Biochemist: One isoleucine on a strand of the target has both main helices of the binder resting against it. The target is an F-box associated domain-containing protein from Solanum, and the binder is an 80-residue minibinder.

Target: MPSVCISGVIYQFAIIDDLSIVTFDVKSEKIEIIALWIALELVYYYRLIEVKGKLRVIDYRKWVSGYFDLWILEKTPKREWERQIIGVPSIWKTREPRFASFFMDRHGEIVFVVNLSRGDLCCLCYDVTRKSWRVLKIKGLPKGSNINGIYCYVESLVPFG

Starting binder: MREREFSEEEEEELKEAIIEAMKNMFEFMLRLMEYASNKKNKKLVKKVFISIFERLEKKVKKDPELLAEYDKIMARIKKV

Predicted starting complex, target first:
């Protein structure tokens, strides 16, 4: 997973006891750890992104229930999280994503990769700013591609914004 | 939803994700050491990540594949 840099602070997930976020302030060179209450077994349900200058954590465990969570880290001394609940279109809620990603040069789209029939793949792209979905079918992906290969291929298909 | 249905394929995918996460943590350490402005702070970054990985050992030592990757990464850390 790539790191996220916001106002001179670098953020990345790390596996410690539970899933956590390690921070590095480039100016002060201090390292801090933000503990998350996320079990190791659930690690791939979570992604770290930046949207409009704020760190956000995507949690799509509840996809089949029709939504995913977008947690926003507010800039405060206490580092408080704010929850946004985003609905999944009913035609897609039965297709749990393999992973979610947010491309470095794309602002405001969260991309969920889902399996279609017979091993085909599809991208469900949520535009965080417009609060709208679009669908992008994936063609030409080799069968048996691993998670990292699928991520790299999908990233190459998304235009730079 | 994952807890309702853990197939052998799903367990393998989780192990691959954990392995990838450990590799990403190592690469992140290297990147932070490049950002560090002096030798003291480079050593501090390394020390923090060694501590992080040492805490992770308990969770990975029960799975031979995870432990093998853990040991490889710790050996690489010693060389940096």
């Amino acid at each position: 997973m790539p790191s996220v840099c916001i106002s001179g602070v670098i953020y990345q997930f790390a596996i410690i006891d539970d899933l956590s976020i390690v921070t590095f302030d480039v100016k002060s060179e201090k390292i801090e750890i933000i503990a998350l209450w996320i079990a190791l077994e659930l690690v791939y349900y979570y992604r770290l992104i930046e949207v409009k200058g704020k760190l956000r954590v995507i949690d799509y465990r509840k996809w089949v229930s029709g939504y995913f969570d977008l947690w926003i880290l507010e800039k405060t001394p206490k580092r408080e999280w704010e929850r946004q609940i985003i609905g999944v279109p009913s035609i897609w809620k039965t297709r749990e994503p393999r992973f979610a990603s947010f491309f470095m040069d794309r602002h405001g789209e969260i991309v969920f990769v889902v399996n279609l029939s017979r091993g085909d793949l599809c991208c469900l792209c949520y535009d965080v700013t417009r609060k709208s979905w679009r669908v992008l079918k994936i063609k030409g992906l080799p069968k048996g591609s691993n998670i990292n290969g699928i991520y790299c291929y999908v990233e190459s298909l998304v235009p730079f914004g | 939803m994952r807890e309702r249905e853990f197939s052998e394929e799903e367990e393998e995918e989780l192990k691959e994700a954990i392995i990838e996460a450990m590799k990403n943590m190592f690469e992140f350490m290297l990147r932070l050491m490049e950002y560090a402005s002096n030798k003291k702070n480079k050593k501090l970054v390394k020390k923090v990540f060694i501590s992080i990985f040492e805490r992770l050992e308990k969770k990975v030592k029960k799975d031979p594949e995870l432990l093998a990757e853990y040991d490889k990464i710790m050996a690489r850390i010693k060389k940096v």

How do they meet?

Structural biologist: Nothing here comes from an assay; the structures and all effects on binding are model predictions. That isoleucine is the target's Ile15, part of a largely nonpolar surface with Ile10, Val22, Phe24 and Ile31. The binder's helices lie across it, with polar contacts around the edges.

Biochemist: What does the first trial, p.Arg4Tyr, do?

Structural biologist: The modelled interaction stays about the same. This position is in the binder's opening loop, where neither side chain keeps a contact with the target. Arg4 stays.

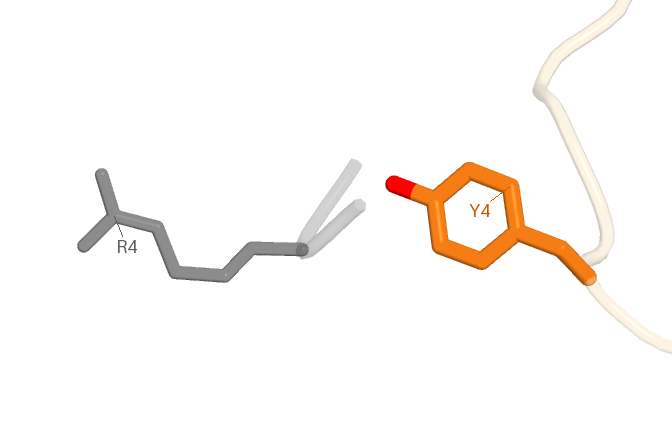
The p.Arg4Tyr substitution, old binder overlaid on the new pose, with the old side chain gray and the new one orange; target residues, blue in these close-ups, are too distant to draw. The close-ups each come from a single predicted structure, whose polar contacts are dashed; the discussion ignores those that don't recur across predictions.

Biochemist: And p.Leu14Tyr, in helix 1?

Structural biologist: The modelled interaction gets stronger, making this the best design so far. Tyrosine lies against the target's Glu41, as leucine did, and binder Ile18 gains contact with target Ile15. The broader ring may fill this edge better, though the contacts only partly explain the gain.

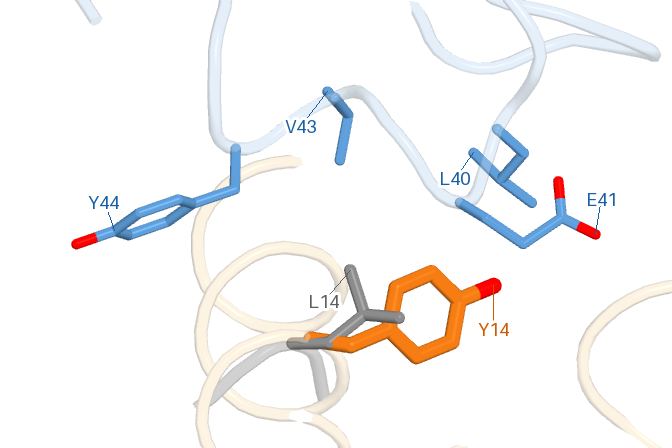
The p.Leu14Tyr substitution with target Leu40, Glu41, Val43 and Tyr44.

Biochemist: Further along that helix, what about p.Ala21Lys?

Structural biologist: It weakens the modelled interaction, so alanine stays. Both residues touch target Ile15, but lysine finds no partner for its charge. A long, charged side chain probably sits poorly against this nonpolar spot.

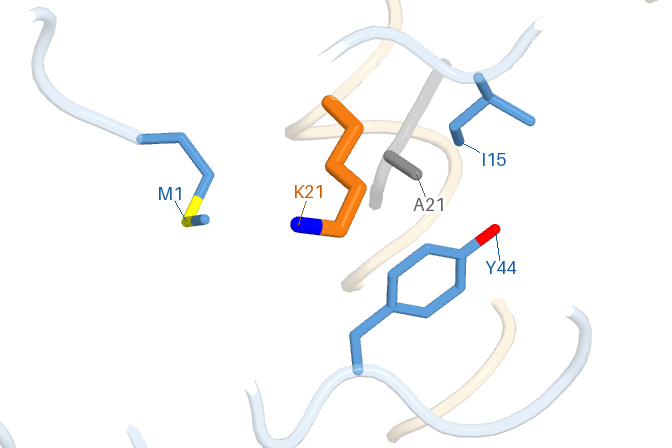
The p.Ala21Lys substitution with target Met1, Ile15 and Tyr44.

Biochemist: How does p.Val45Ile fare in helix 2?

Structural biologist: Predicted binding is essentially unchanged. Valine touches target Ile31, and isoleucine, one carbon larger, also reaches Phe24. The extra contact brings no clear benefit, and Val45 remains.

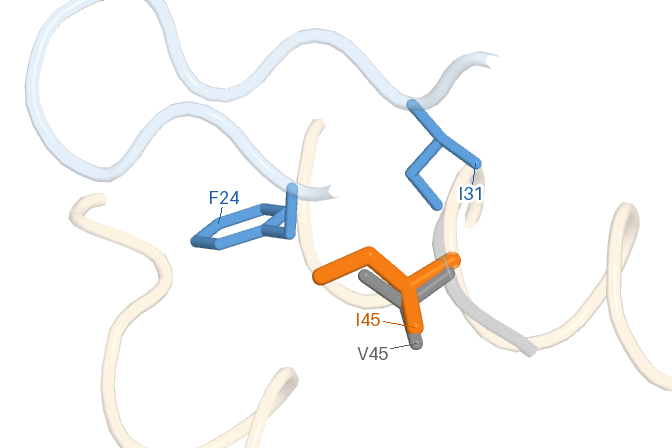
The p.Val45Ile substitution with target Phe24 and Ile31.

Biochemist: What about p.Ile52Phe, in the same helix?

Structural biologist: That strengthens the modelled interaction and becomes the best design so far. Isoleucine met only target Ile16, whereas phenylalanine also reaches Val22 and Ile33, plausibly covering nonpolar surface the shorter residue left open. Elsewhere, binder Phe6 picks up target Leu42, and Arg55 takes over from Lys59 in nestling against target Asp17.

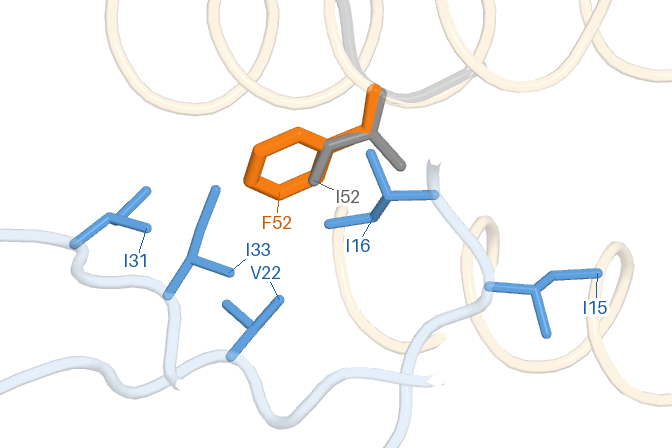
The p.Ile52Phe substitution with target Ile15, Ile16, Val22, Ile31 and Ile33.

Biochemist: Back in helix 1, what happens with p.Met25Tyr?

Structural biologist: The modelled interaction gets much weaker, and the substitution is dropped. Methionine lies on target Ala14 and Ile15; tyrosine holds only Ala14. Binder Phe52 also loses Val22, and Arg55 its salt bridge to Asp17, although Leu32 gains target Ile10 and Lys59 settles back on Asp17. I infer that a rigid ring cannot fit where flexible methionine does, and so disturbs its neighbours.

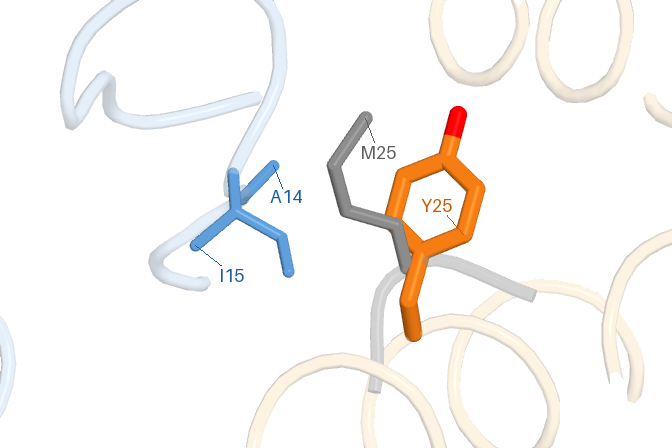
The p.Met25Tyr substitution with target Ala14 and Ile15.

Biochemist: The next trial combines p.Ala21Thr, p.Asn24Gly and p.Leu56Ala. What comes of it?

Structural biologist: A stronger modelled interaction, and all three pass into the best design so far. Thr21 keeps target Ile15 and adds Phe13, so this position seems to have room for a compact, uncharged residue, despite the lysine result. Gly24 gives up asparagine's backbone hydrogen bond to target Gln12 and only grazes Gln12 and Met1. In helix 2, Ala56 still touches Ile15, as leucine did.

Binder Phe28 gains target Ser3 and Lys59 lies against Asp17, while Phe6 loses Leu42 and Val45 loses Ile31. Smaller residues may let the helices settle differently, but no one substitution can take the credit.

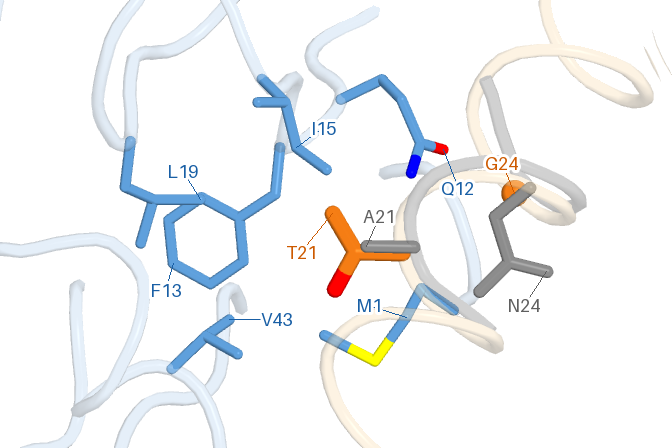
The p.Ala21Thr and p.Asn24Gly substitutions with target Met1, Gln12, Phe13, Ile15, Leu19 and Val43.

Biochemist: What does p.Glu5Asp do in the opening loop?

Structural biologist: It leaves predicted binding about where it was. The acidic side chain gets shorter, but neither version has a lasting target contact. Glu5 is retained.

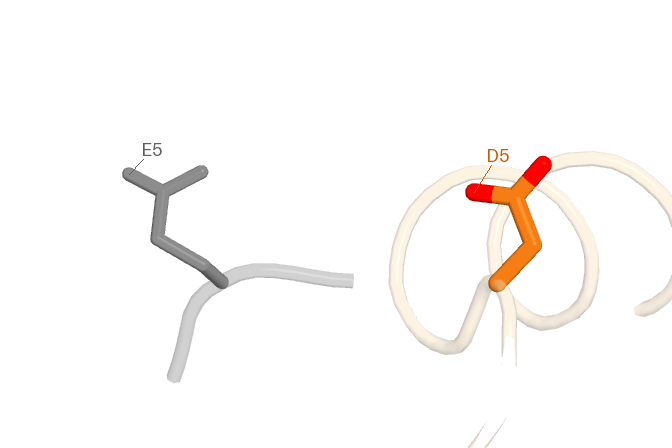
The p.Glu5Asp substitution, old binder overlaid on the new pose, with no target residue near enough to draw.

Biochemist: And the charge reversal p.Lys43Glu?

Structural biologist: The modelled interaction hardly moves, so Lys43 stays. This helix 2 position engages the target with neither charge. Binder Arg31 loses its hydrogen bond to target Ser3, at no evident cost.

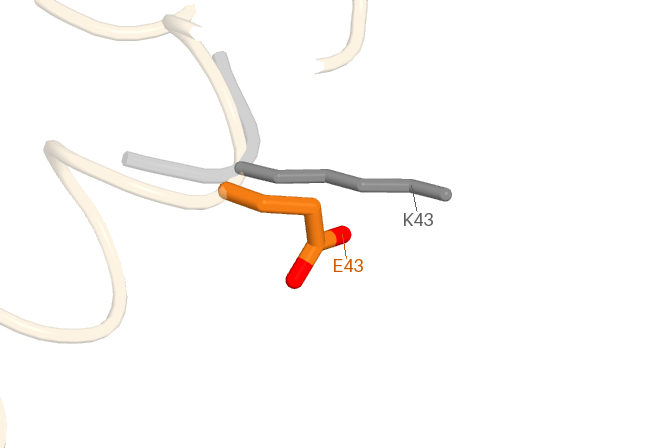
The p.Lys43Glu substitution, with no target residue near enough to draw.

Biochemist: How about p.Lys59Arg, also in helix 2?

Structural biologist: There is no clear change in predicted binding. Lysine already rests on target Asp17 and Leu40 and forms a salt bridge with Asp18. Arginine keeps these, adding a hydrogen bond to the Asp17 backbone and a salt bridge to Glu41. Competition from water may limit what the additions are worth. Lys59 stays.

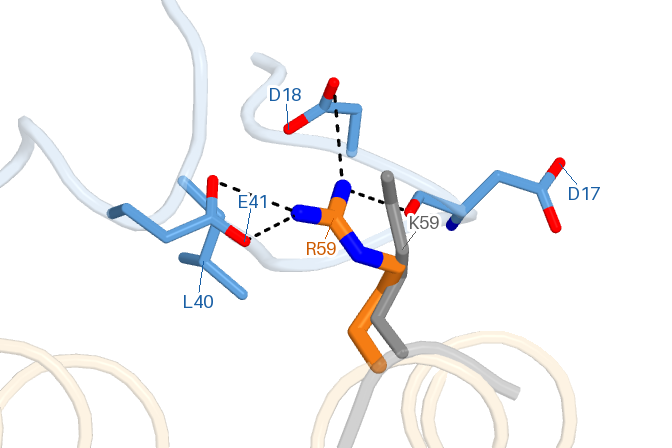
The p.Lys59Arg substitution with target Asp17, Asp18, Leu40 and Glu41.

Biochemist: What follows from p.Glu3Thr?

Structural biologist: The modelled interaction holds level. In the best design so far, this loop glutamate forms a salt bridge with target Lys62, while threonine has no regular partner. The bridge appears to contribute little, though Glu3 is kept.

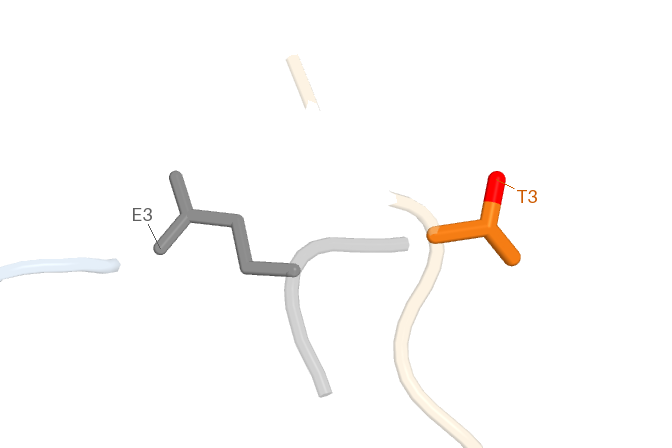
The p.Glu3Thr substitution, old binder overlaid on the new pose, with no target residue near enough to draw.

Biochemist: Now p.Glu13Leu, p.Tyr35Leu and p.Lys59Arg together?

Structural biologist: Predicted binding comes out much the same, and none is adopted. In helix 1, Leu13 still leans on target Tyr44 but cannot make glutamate's hydrogen bond to it or the salt bridge to Arg98. Leu35 keeps target Phe24 but loses Ile10 and Val26, which tyrosine reached. Arg59 makes its extra polar contacts again, and Thr21 gains target Ala14. Gains may offset losses, or all may be minor.

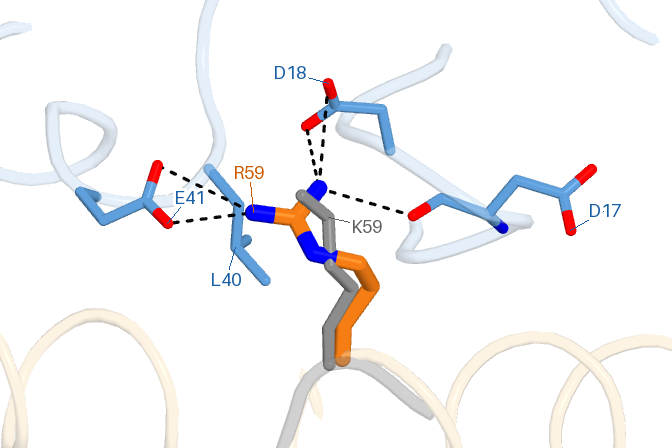
The p.Lys59Arg substitution from this combination, with target Asp17, Asp18, Leu40 and Glu41.

Biochemist: And p.Glu3Thr with p.Tyr35Leu and p.Lys59Arg?

Structural biologist: The modelled interaction is again comparable, so the best design so far stands. Thr3 lacks the bridge to target Lys62, Leu35 holds only Phe24, Arg59 adds the Asp17 backbone and Glu41, and Thr21 reaches Ala14. Since the substitutions at 3 and 59 are each neutral alone, leucine is probably tolerated at 35.

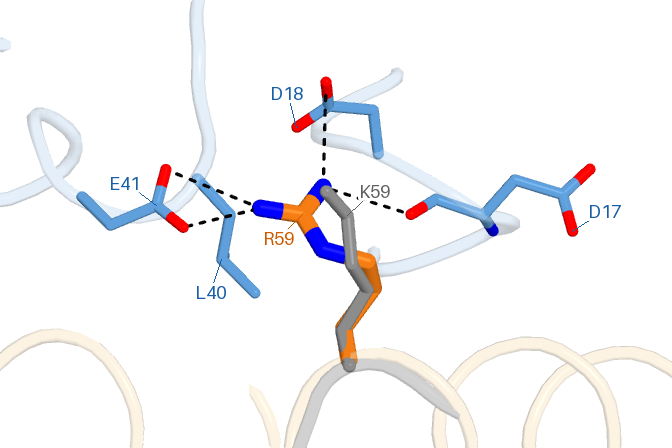
The p.Lys59Arg substitution in this trial, with target Asp17, Asp18, Leu40 and Glu41.

Biochemist: What about p.Glu3Ser?

Structural biologist: It makes no appreciable difference to predicted binding and is not kept. Serine loses the bridge to target Lys62, and binder Glu13 loses its bridge to Arg98. Both pairings look dispensable.

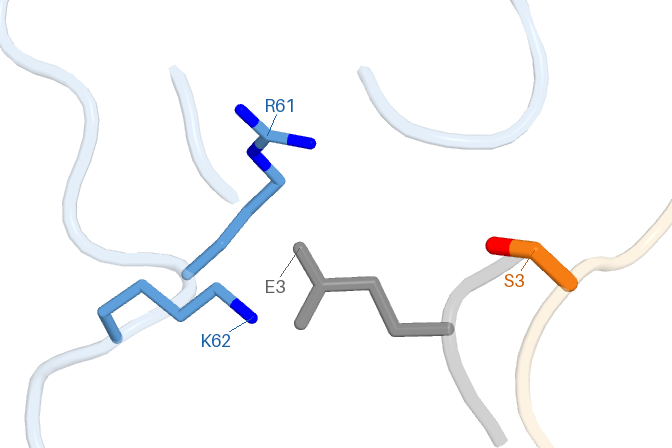
The p.Glu3Ser substitution with target Arg61 and Lys62.

Biochemist: And p.Met1Ile, at the binder's tip?

Structural biologist: The modelled interaction is about as strong as before. Methionine brushes target Leu42 and isoleucine brushes Arg61, probably too lightly to matter in either case. Met1 stays.

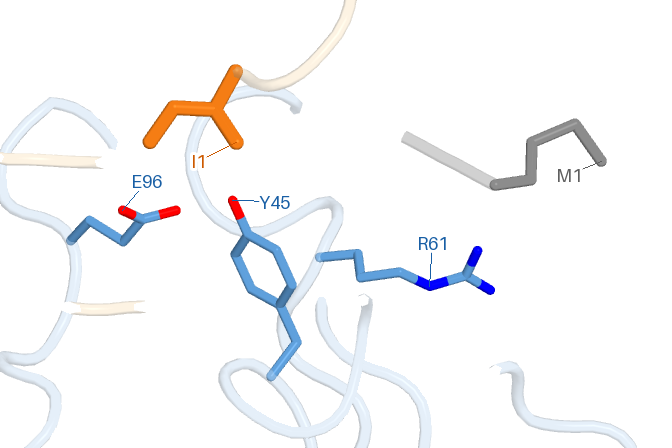
The p.Met1Ile substitution, old binder overlaid on the new pose, with target Tyr45, Arg61 and Glu96.

Biochemist: What do p.Phe28Tyr, p.Leu32Phe and p.Lys59Arg do together?

Structural biologist: They make the modelled interaction far weaker and are discarded. In helix 1, Phe28 lies on target Ser3, Ile10, Gln12 and Val22. Tyrosine hydrogen-bonds to Ser3 and its backbone and still touches Gln12, but leaves Ile10 and Val22. Phe32 adds Ile10 to leucine's contact with Phe24. Arg59 keeps Asp18 and Leu40, and hydrogen-bonds to the Asp17 backbone instead of resting on that residue. Thr21 gains target Ala14, and Ala56 a backbone hydrogen bond with Ile16.

Arginine alone is neutral, so suspicion falls on the aromatic substitutions. The hydroxyl may draw the ring off its nonpolar seat, or Phe32 may crowd it; this trial cannot separate the two.

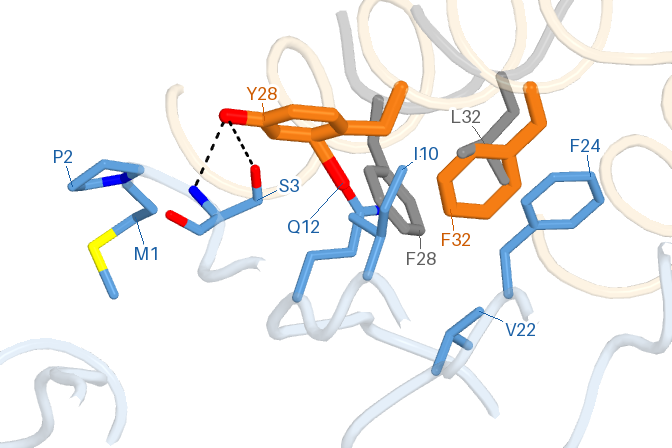
The p.Phe28Tyr and p.Leu32Phe substitutions with target Met1, Pro2, Ser3, Ile10, Gln12, Val22 and Phe24.

Biochemist: Which design is best overall?

Structural biologist: The one carrying p.Leu14Tyr, p.Ala21Thr, p.Asn24Gly, p.Ile52Phe and p.Leu56Ala. Its modelled interaction is far stronger than the starting binder's, and its interface is predicted with confidence.

Final binder: MREREFSEEEEEEYKEAIIETMKGMFEFMLRLMEYASNKKNKKLVKKVFISFFERAEKKVKKDPELLAEYDKIMARIKKV

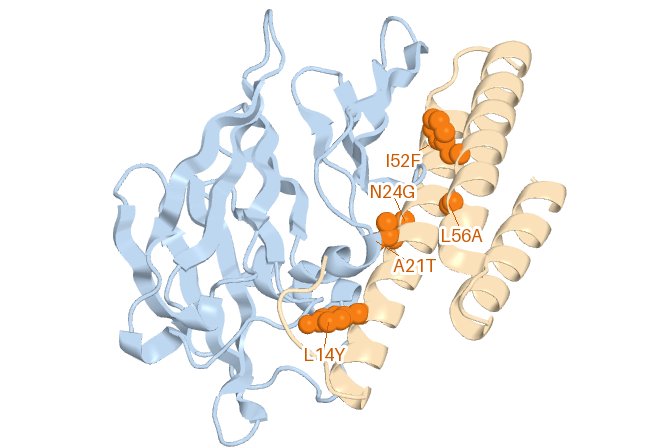
The whole final complex, target pale blue and binder pale orange, with side chains that differ from the start as orange spheres.

Biochemist: So what does this target want from a binder?

Structural biologist: The predictions favor well-fitted nonpolar cover of its strands. That means flexible Met25 on target Ala14 and Ile15, Phe28 on Ile10 and Val22, Leu32 on Phe24, and aromatic Phe52 spanning Ile16, Val22 and Ile33. They favor small, uncharged residues at binder positions 21, 24 and 56, at least as a set. Tyrosine suits position 14, where in the final complex it lies against target Tyr44 and Tyr45 and hydrogen-bonds to the latter.

Around the edge, binder Arg55 and Lys59 meet target Asp17 and Asp18, with either basic residue serving at 59, while Ser37 and Asn41 hydrogen-bond to Glu29. Extra polar contacts at 59 and substitutions in the opening loop bring no clear predicted gain. The predictions argue against lysine at 21, tyrosine at 25, and tyrosine at 28 combined with phenylalanine at 32.